# Reading a minibinder interface, strand and loops

The target is an SCP-like extracellular protein from Pseudonocardiaceae, and the starting design is a 78-residue minibinder. All structures and outcomes here are computed, not measured.

Target: MKTGYSDRTDQEFLTSMVDSINQHRAKHGVPPVVLDQQLVDYAKSRAEHVADKGALVHDGTGGYGENLYSSSSSEPVQGPATAASDAWYAEIKYYNYETFASNDPKKAIGHFTQLVWKDSTKIGAGRVCGSADNTWHDTYIAVNFSSAGNMSGAYKDNVLPPAQ

Starting design: QEANLEDFDLIFVQTSVRNGDQTGEETEEERRRGTSATLIVRRKGEEVVEVFDFDPSDEYVRLNDGSIIRLKDLRPLQ

Predicted structure:
């Protein structure tokens, strides 16, 4: 782990992440996810890796679905789980349920579709926070999903419209 | 014209990258297409924030008053 950064994956963060993701999933009528310790260990290693690189880069080695998030703040704060989950879910406004794609090709939707992916039943999450210069305060978050979402041909059955 | 960054008591940049397909190495262009980026600022003396979605490949973000913040001044994008 690079100097000035440390693992901030505590119980409050994990509980908040599960609760936030499940609030979003409930709006779509899909089952809640549960924490899986192997996925937590994996996601912690992913958060450390992207923090060390200073860049959100997937490596694809685990075979899990993966959402990555980073933030940098002029205030000395640790980004909460809801900052990541809400940013990911906000992509719902671009998702087209008839084409299974974004209504705007410049707007991502894959964080949202993974969050609500019906067949993803387990998650793990990791958070690293720190600062290299005491001016910008960084948060890196990884969430990994099993089974992996965003599978071609499976969007209609796994990304359901919201109930109301 | 450039915004004065000292007019803000919060400057917050967040980015997200979705997992690409699992079958190969992701190109930089594919990663960019899967990237969301948001600038959030709060002006001194105000309670509300101003929120701007932006393309990380742009040179600047234009604010509501017409001024700009250059992406090179937002450390996470350098």
């Amino acid at each position: 782990m690079k100097t000035g950064y440390s693992d901030r994956t505590d119980q409050e963060f994990l509980t908040s992440m599960v609760d936030s993701i499940n609030q979003h999933r409930a709006k779509h009528g899909v089952p809640p996810v549960v924490l899986d310790q192997q996925l937590v260990d994996y996601a912690k290693s992913r958060a450390e890796h992207v923090a060390d690189k200073g860049a959100l880069v997937h490596d694809g080695t685990g075979g899990y679905g993966e959402n990555l998030y980073s933030s940098s703040s002029s205030e000395p704060v640790q980004g909460p789980a809801t900052a990541a989950s809400d940013a990911w879910y906000a992509e719902i406004k671009y998702y087209n349920y008839e084409t299974f794609a974004s209504n705007d090709p410049k707007k991502a939707i894959g964080h949202f579709t993974q969050l609500v992916w019906k067949d993803s039943t387990k998650i793990g999450a990791g958070r690293v926070c720190g600062s290299a210069d005491n001016t910008w305060h960084d948060t890196y978050i990884a969430v990994n999903f099993s089974s992996a979402g965003n599978m071609s041909g499976a969007y209609k059955d796994n990304v359901l419209p919201p109930a109301q | 014209q450039e915004a004065n960054l000292e007019d803000f008591d919060l400057i917050f940049v967040q980015t997200s990258v979705r997992n690409g397909d699992q079958t190969g190495e992701e190109t930089e262009e594919e990663r960019r297409r899967g990237t969301s980026a948001t600038l959030i600022v709060r002006r001194k003396g105000e309670e509300v924030v101003e929120v701007f979605d932006f393309d990380p490949s742009d040179e600047y973000v234009r604010l509501n008053d017409g001024s700009i913040i250059r992406l090179k001044d937002l450390r996470p994008l350098q």

The binder lays its first strand alongside a target strand, pairing the backbones of its Ile11, Val13, Thr15, Val17 and Asn19 with target Ser74, Ser72, Ser70, Leu68 and Glu66. Binder Arg42 forms a salt bridge with target Glu75, while binder Arg75 reaches target Asp133, Trp136 and Asp138.

Each trial makes substitutions in the parent, the best binder so far, and only an improved variant replaces it.

## The first strand and its neighbours

Is Phe12Gln beneficial, detrimental or neutral?

Prediction: Neutral, so Phe12 stays. Glutamine keeps the ring's contact with target Ser73 but loses Ser71. An aromatic ring seems to offer little against these small polar residues.

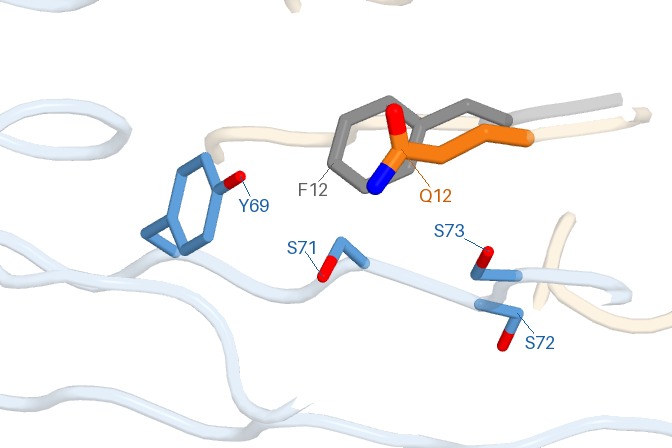
Phe12Gln (old side chain gray, new orange) with target Tyr69, Ser71, Ser72 and Ser73 (blue). Here and below, any dashes link polar atoms that lie close in one sampled model; the description keeps to bonds found in a majority of the models.

Suppose someone swaps in Phe8Leu. Is that an upgrade for binding?

Prediction: Yes, a large upgrade, and this becomes the parent. Phe8 has no lasting target contact and leucine only grazes target Ser74, but the pose shifts. Binder Leu10 replaces Ile11 as the backbone partner of Ser74, sliding the pairing by one residue. The gain probably comes from this new register more than from leucine's own contact.

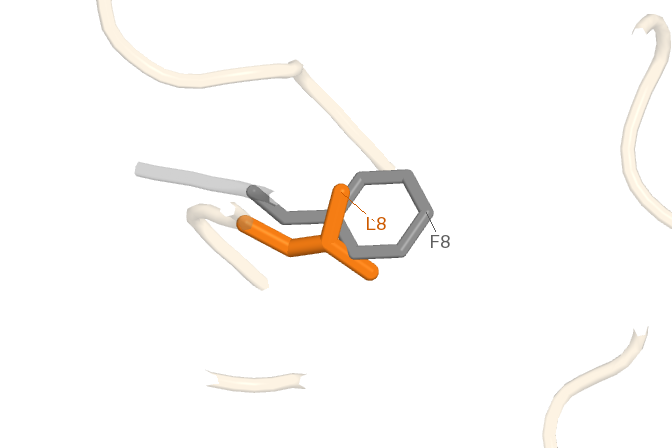
Phe8Leu, with no target residue near enough to draw.

With Ile11Leu and Phe12Ile, does the binder lose grip?

Prediction: No, its grip tightens, and both substitutions carry forward. Position 11 still rests on target Ser73. Position 12 keeps its backbone bond to target Ser72 and now also meets Trp136. That hydrophobic contact is a plausible benefit, although neither substitution is tested alone.

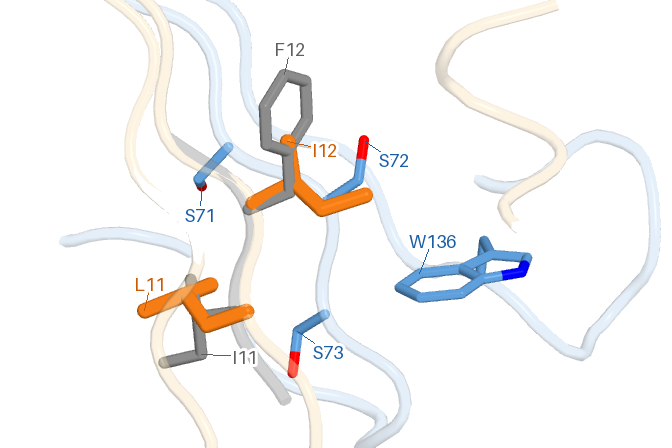
Phe12Ile and Ile11Leu with target Ser71, Ser72, Ser73 and Trp136.

Does Ile12Phe with Asp21Lys tend to improve or spoil binding?

Prediction: It tends to spoil it badly. Phenylalanine gives up the contact with target Trp136. In the loop after the strand, Asp21 lies against target Met151 and hydrogen-bonds to Ser152, whereas lysine merely brushes Met151. Both losses may contribute.

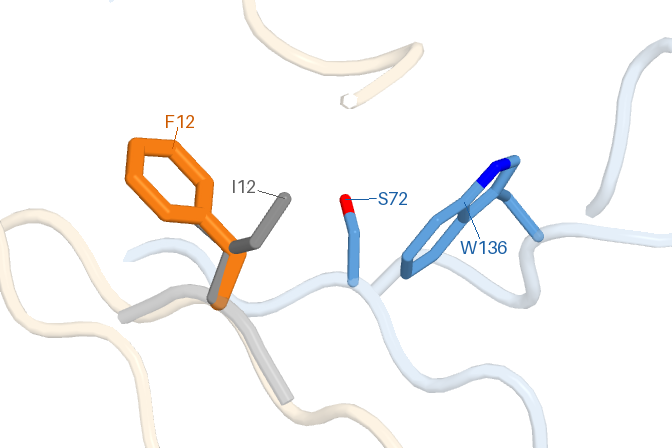
Ile12Phe with target Ser72 and Trp136.

Does binding get worse or better with Asp9Leu and Arg75Trp?

Prediction: Worse, most likely. Leucine removes a negative charge beside target Glu75, which looks helpful. But tryptophan trades the loop arginine's salt bridge to target Asp133 and hydrogen bond to Thr135 for contact with Trp136, and binder Arg42 loses its bridge too. These polar losses may outweigh any relief from repulsion.

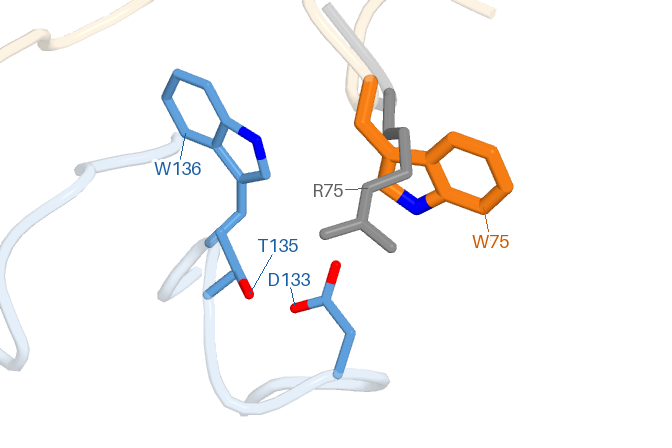
Arg75Trp with target Asp133, Thr135 and Trp136.

Evaluate Leu10Pro with Leu11Val: better binder, worse binder or equivalent?

Prediction: Worse binder. Valine preserves the contact with target Ser73, and proline still meets Trp136 but loses one hydrogen bond to target Ser74. Proline lacks a backbone NH, a likely handicap in a pairing strand, though valine may share the blame.

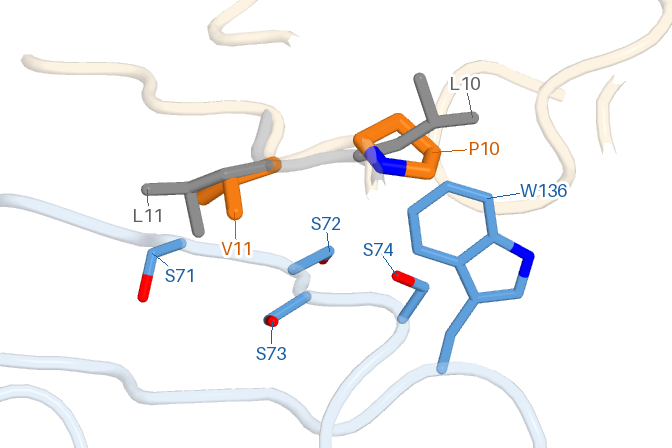
Leu10Pro and Leu11Val with target Ser71, Ser72, Ser73, Ser74 and Trp136.

Which label fits Ile12Val with Arg75Gln: beneficial, detrimental or neutral?

Prediction: Strongly detrimental. Valine touches target Ser73 in place of Ser72 and Trp136, and uncharged glutamine loses the salt bridge to target Asp133. The pose shifts so that binder position 11 again pairs with target Ser74. Slipping back toward the starting register may explain the size of the drop.

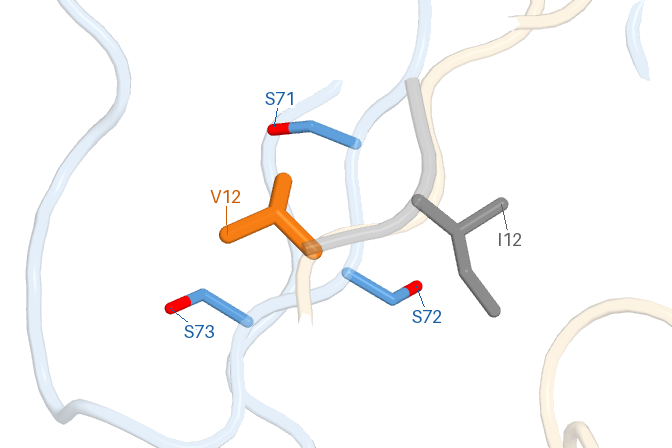
Ile12Val, the old binder laid onto the new pose, with target Ser71, Ser72 and Ser73.

## Around the target's histidines

Would swapping in Leu10Tyr and Val17Ala be an upgrade?

Prediction: No, a large downgrade. Tyrosine keeps leucine's contacts with target Ser74 and Trp136, and alanine keeps valine's with target His58, Gly110 and His111, so these explain little. Farther along, binder Asn19 and Gly20 let go of target Asn150 and Gly149, but neither substitution can be singled out.

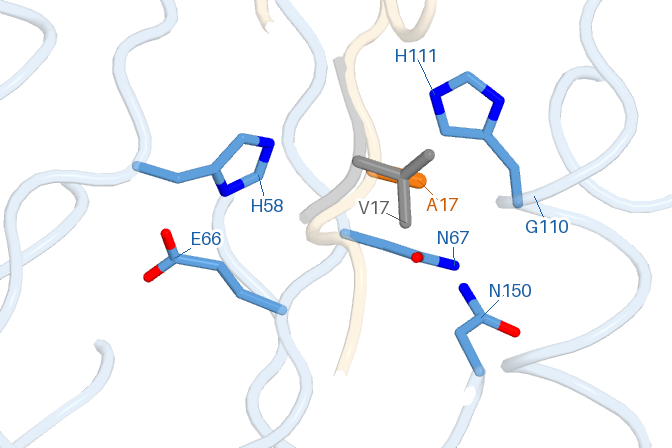
Val17Ala with target His58, Glu66, Asn67, Gly110, His111 and Asn150.

If Ser16Ile and Asn19Leu are made, does the binder lose grip?

Prediction: Yes, its grip loosens sharply. Ser16, on the strand, sits against target Leu56 and hydrogen-bonds to His58 through its hydroxyl, which isoleucine lacks. In the loop, leucine scarcely reaches target Asn150, where Asn19 rests. Both sites seem to suit polar side chains, though their effects are not separated.

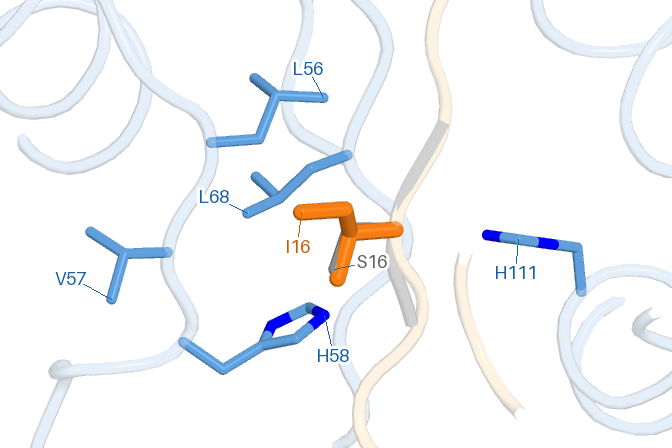
Ser16Ile with target Leu56, Val57, His58, Leu68 and His111.

Is Arg18Leu likely to improve or spoil binding?

Prediction: It seems to do neither, and Arg18 stays. Leucine retains the contact with target His58 and the backbone bond to Glu66, and also leans on that glutamate. The positive charge at this end of the strand appears dispensable.

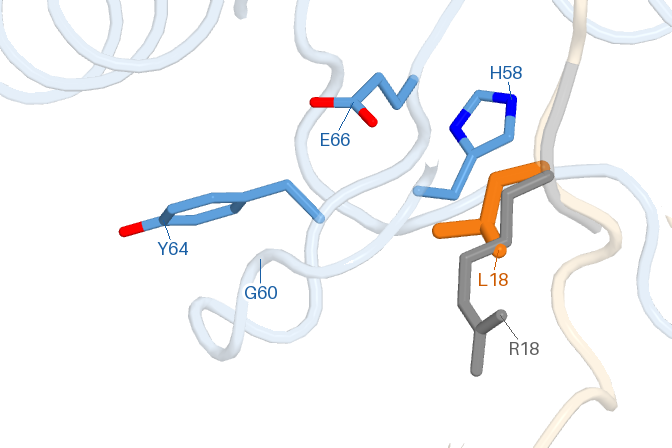
Arg18Leu with target His58, Gly60, Tyr64 and Glu66.

Is binding worse or better with Leu11Met and Leu74Arg?

Prediction: Worse, most likely. Methionine keeps target Ser73 and adds Ser71, but arginine abandons the loop leucine's contact with target Trp136. Binder Ile12 also leaves Trp136, and Arg75 shifts its bridge from target Asp133 to Asp138. Thinner hydrophobic cover on the tryptophan is a possible cause.

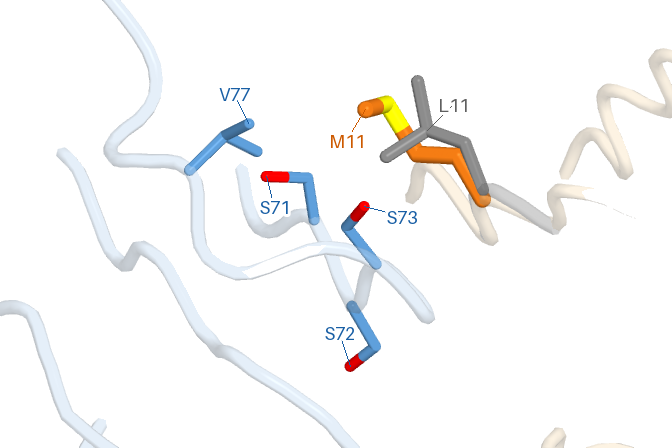
Leu11Met with target Ser71, Ser72, Ser73 and Val77.

Do Ser16Tyr and Leu74Trp make a better, worse or equivalent binder?

Prediction: A much worse binder. Tryptophan, like leucine, meets target Trp136. Tyrosine adds packing against target Val57 and Leu68 but forfeits serine's side-chain bond to His58. Touching more residues apparently fails to repay that loss, or the added bulk at either site fits poorly.

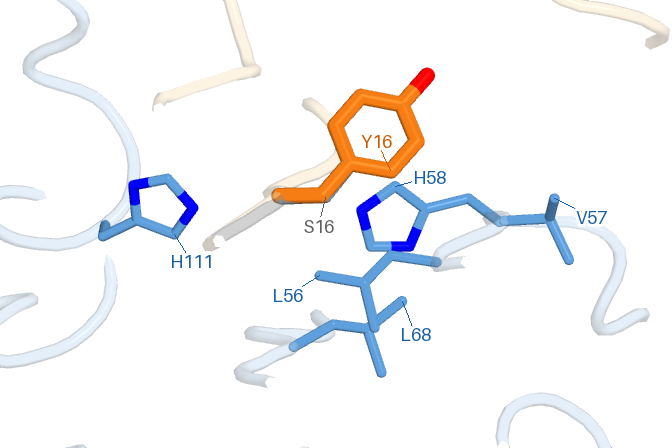
Ser16Tyr with target Leu56, Val57, His58, Leu68 and His111.

Choose one label for Thr15His: beneficial, detrimental or neutral?

Prediction: Detrimental. Thr15 nestles against target Trp88 and His111. Histidine keeps both, reaches target Tyr69 and hydrogen-bonds to Trp88, yet binder Asn19 and Gly20 lose target Asn150 and Gly149. The larger ring may crowd this site, though the contacts leave the cause uncertain.

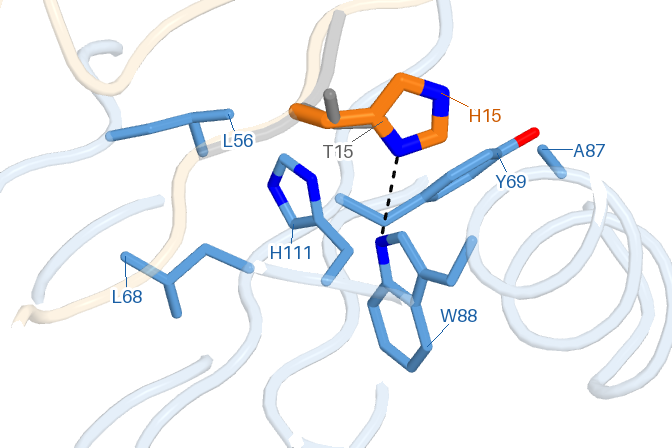
Thr15His with target Leu56, Leu68, Tyr69, Ala87, Trp88 and His111.

## The middle of the strand and the flanks

Suppose Gln14Arg goes in. Is that an upgrade?

Prediction: No, a downgrade. Both residues pair with target Ser70 through the backbone, so the cost seems indirect. Binder Arg42 loses its bridge to target Glu75 and binder Pro76 leaves target Ser72. New contacts, including binder Arg75 with target Tyr5 and Asp138, apparently do not compensate.

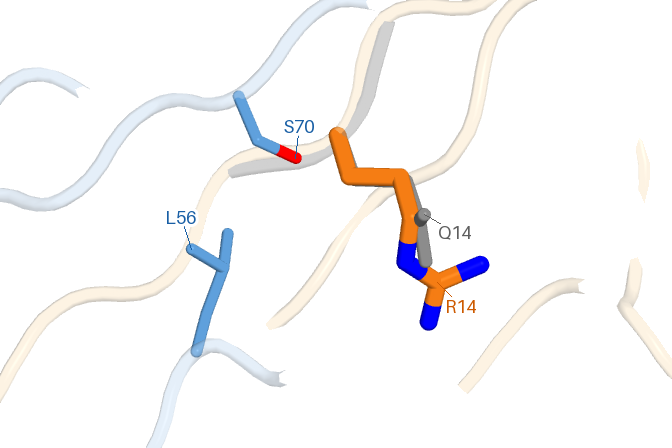
Gln14Arg with target Leu56 and Ser70.

Would a Pro76Phe variant lose grip on the target?

Prediction: No, its grip stays about the same, and the parent stands. The loop proline lies against target Ser72 and Trp136, while phenylalanine finds no stable partner. Binder Asn19, Gly20 and Leu74 lose contacts too. The contacts do not explain this tolerance, a caution against blaming the same losses elsewhere.

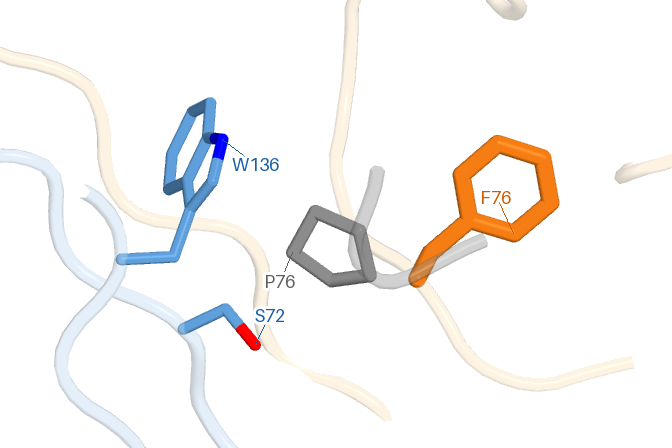
Pro76Phe with target Ser72 and Trp136.

Do Ser16Gln and Arg42Asn tend to improve or spoil binding?

Prediction: They tend to spoil it severely. Glutamine is polar but does not reproduce serine's side-chain bond to target His58, perhaps because it is too long. On the binder's second strand, asparagine loses the salt bridge to target Glu75. Either loss could matter.

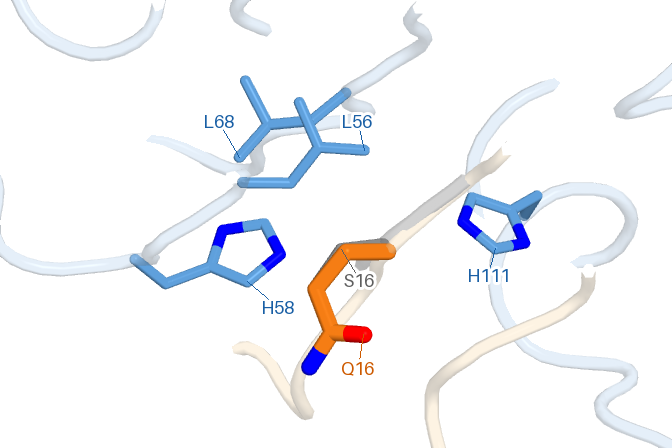
Ser16Gln with target Leu56, His58, Leu68 and His111.

Does binding become worse or better with Glu6Asp and Gly34Asn?

Prediction: Better, most likely, and both are kept. Loop position 6 has no persistent target contact before or after, and helix position 34 only skims target Ala108 and His111 either way. The contacts reveal neither the reason nor which substitution helps.

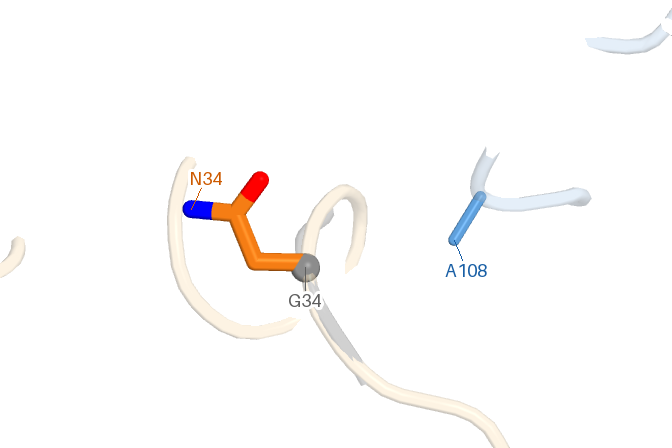
Gly34Asn with target Ala108.

## The whole interface

The best design combines Glu6Asp, Phe8Leu, Ile11Leu, Phe12Ile and Gly34Asn. It is predicted to bind far better than the start, with a confidently modelled interface.

Final design: QEANLDDLDLLIVQTSVRNGDQTGEETEEERRRNTSATLIVRRKGEEVVEVFDFDPSDEYVRLNDGSIIRLKDLRPLQ

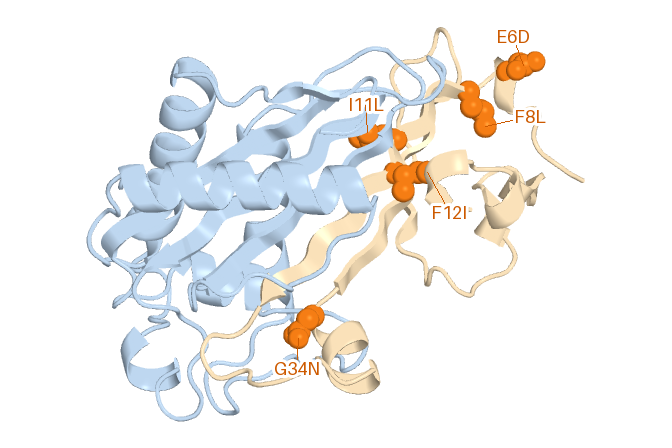
The final complex, target pale blue and binder pale orange, with side chains that differ from the start as orange spheres.

The predictions favor a strand whose positions 10, 12, 14, 16 and 18 pair with target Ser74, Ser72, Ser70, Leu68 and Glu66, a register that appears with leucine at binder position 8. Around target Trp136 they favor aliphatic side chains: binder Leu10, Ile12 and Leu74. Near the target's histidines they favor compact ones: binder Thr15, Val17 and Ser16, whose hydroxyl reaches target His58.

At the edges, the favored design has binder Asn19 and Asp21 hydrogen-bonding to target Asn150 and Ser152, and binder Arg42, Asp53 and Arg75 forming salt bridges with target Glu75, Lys107 and Asp133. Binder positions 18 and 76 each tolerate the hydrophobic replacement tried.

The predictions disfavor arginine at binder position 14 and histidine at 15. With less certainty, because the substitutions come in pairs, they also argue against proline in the pairing strand, larger side chains at 16, lysine at 21, and removing the arginines at 42 and 75.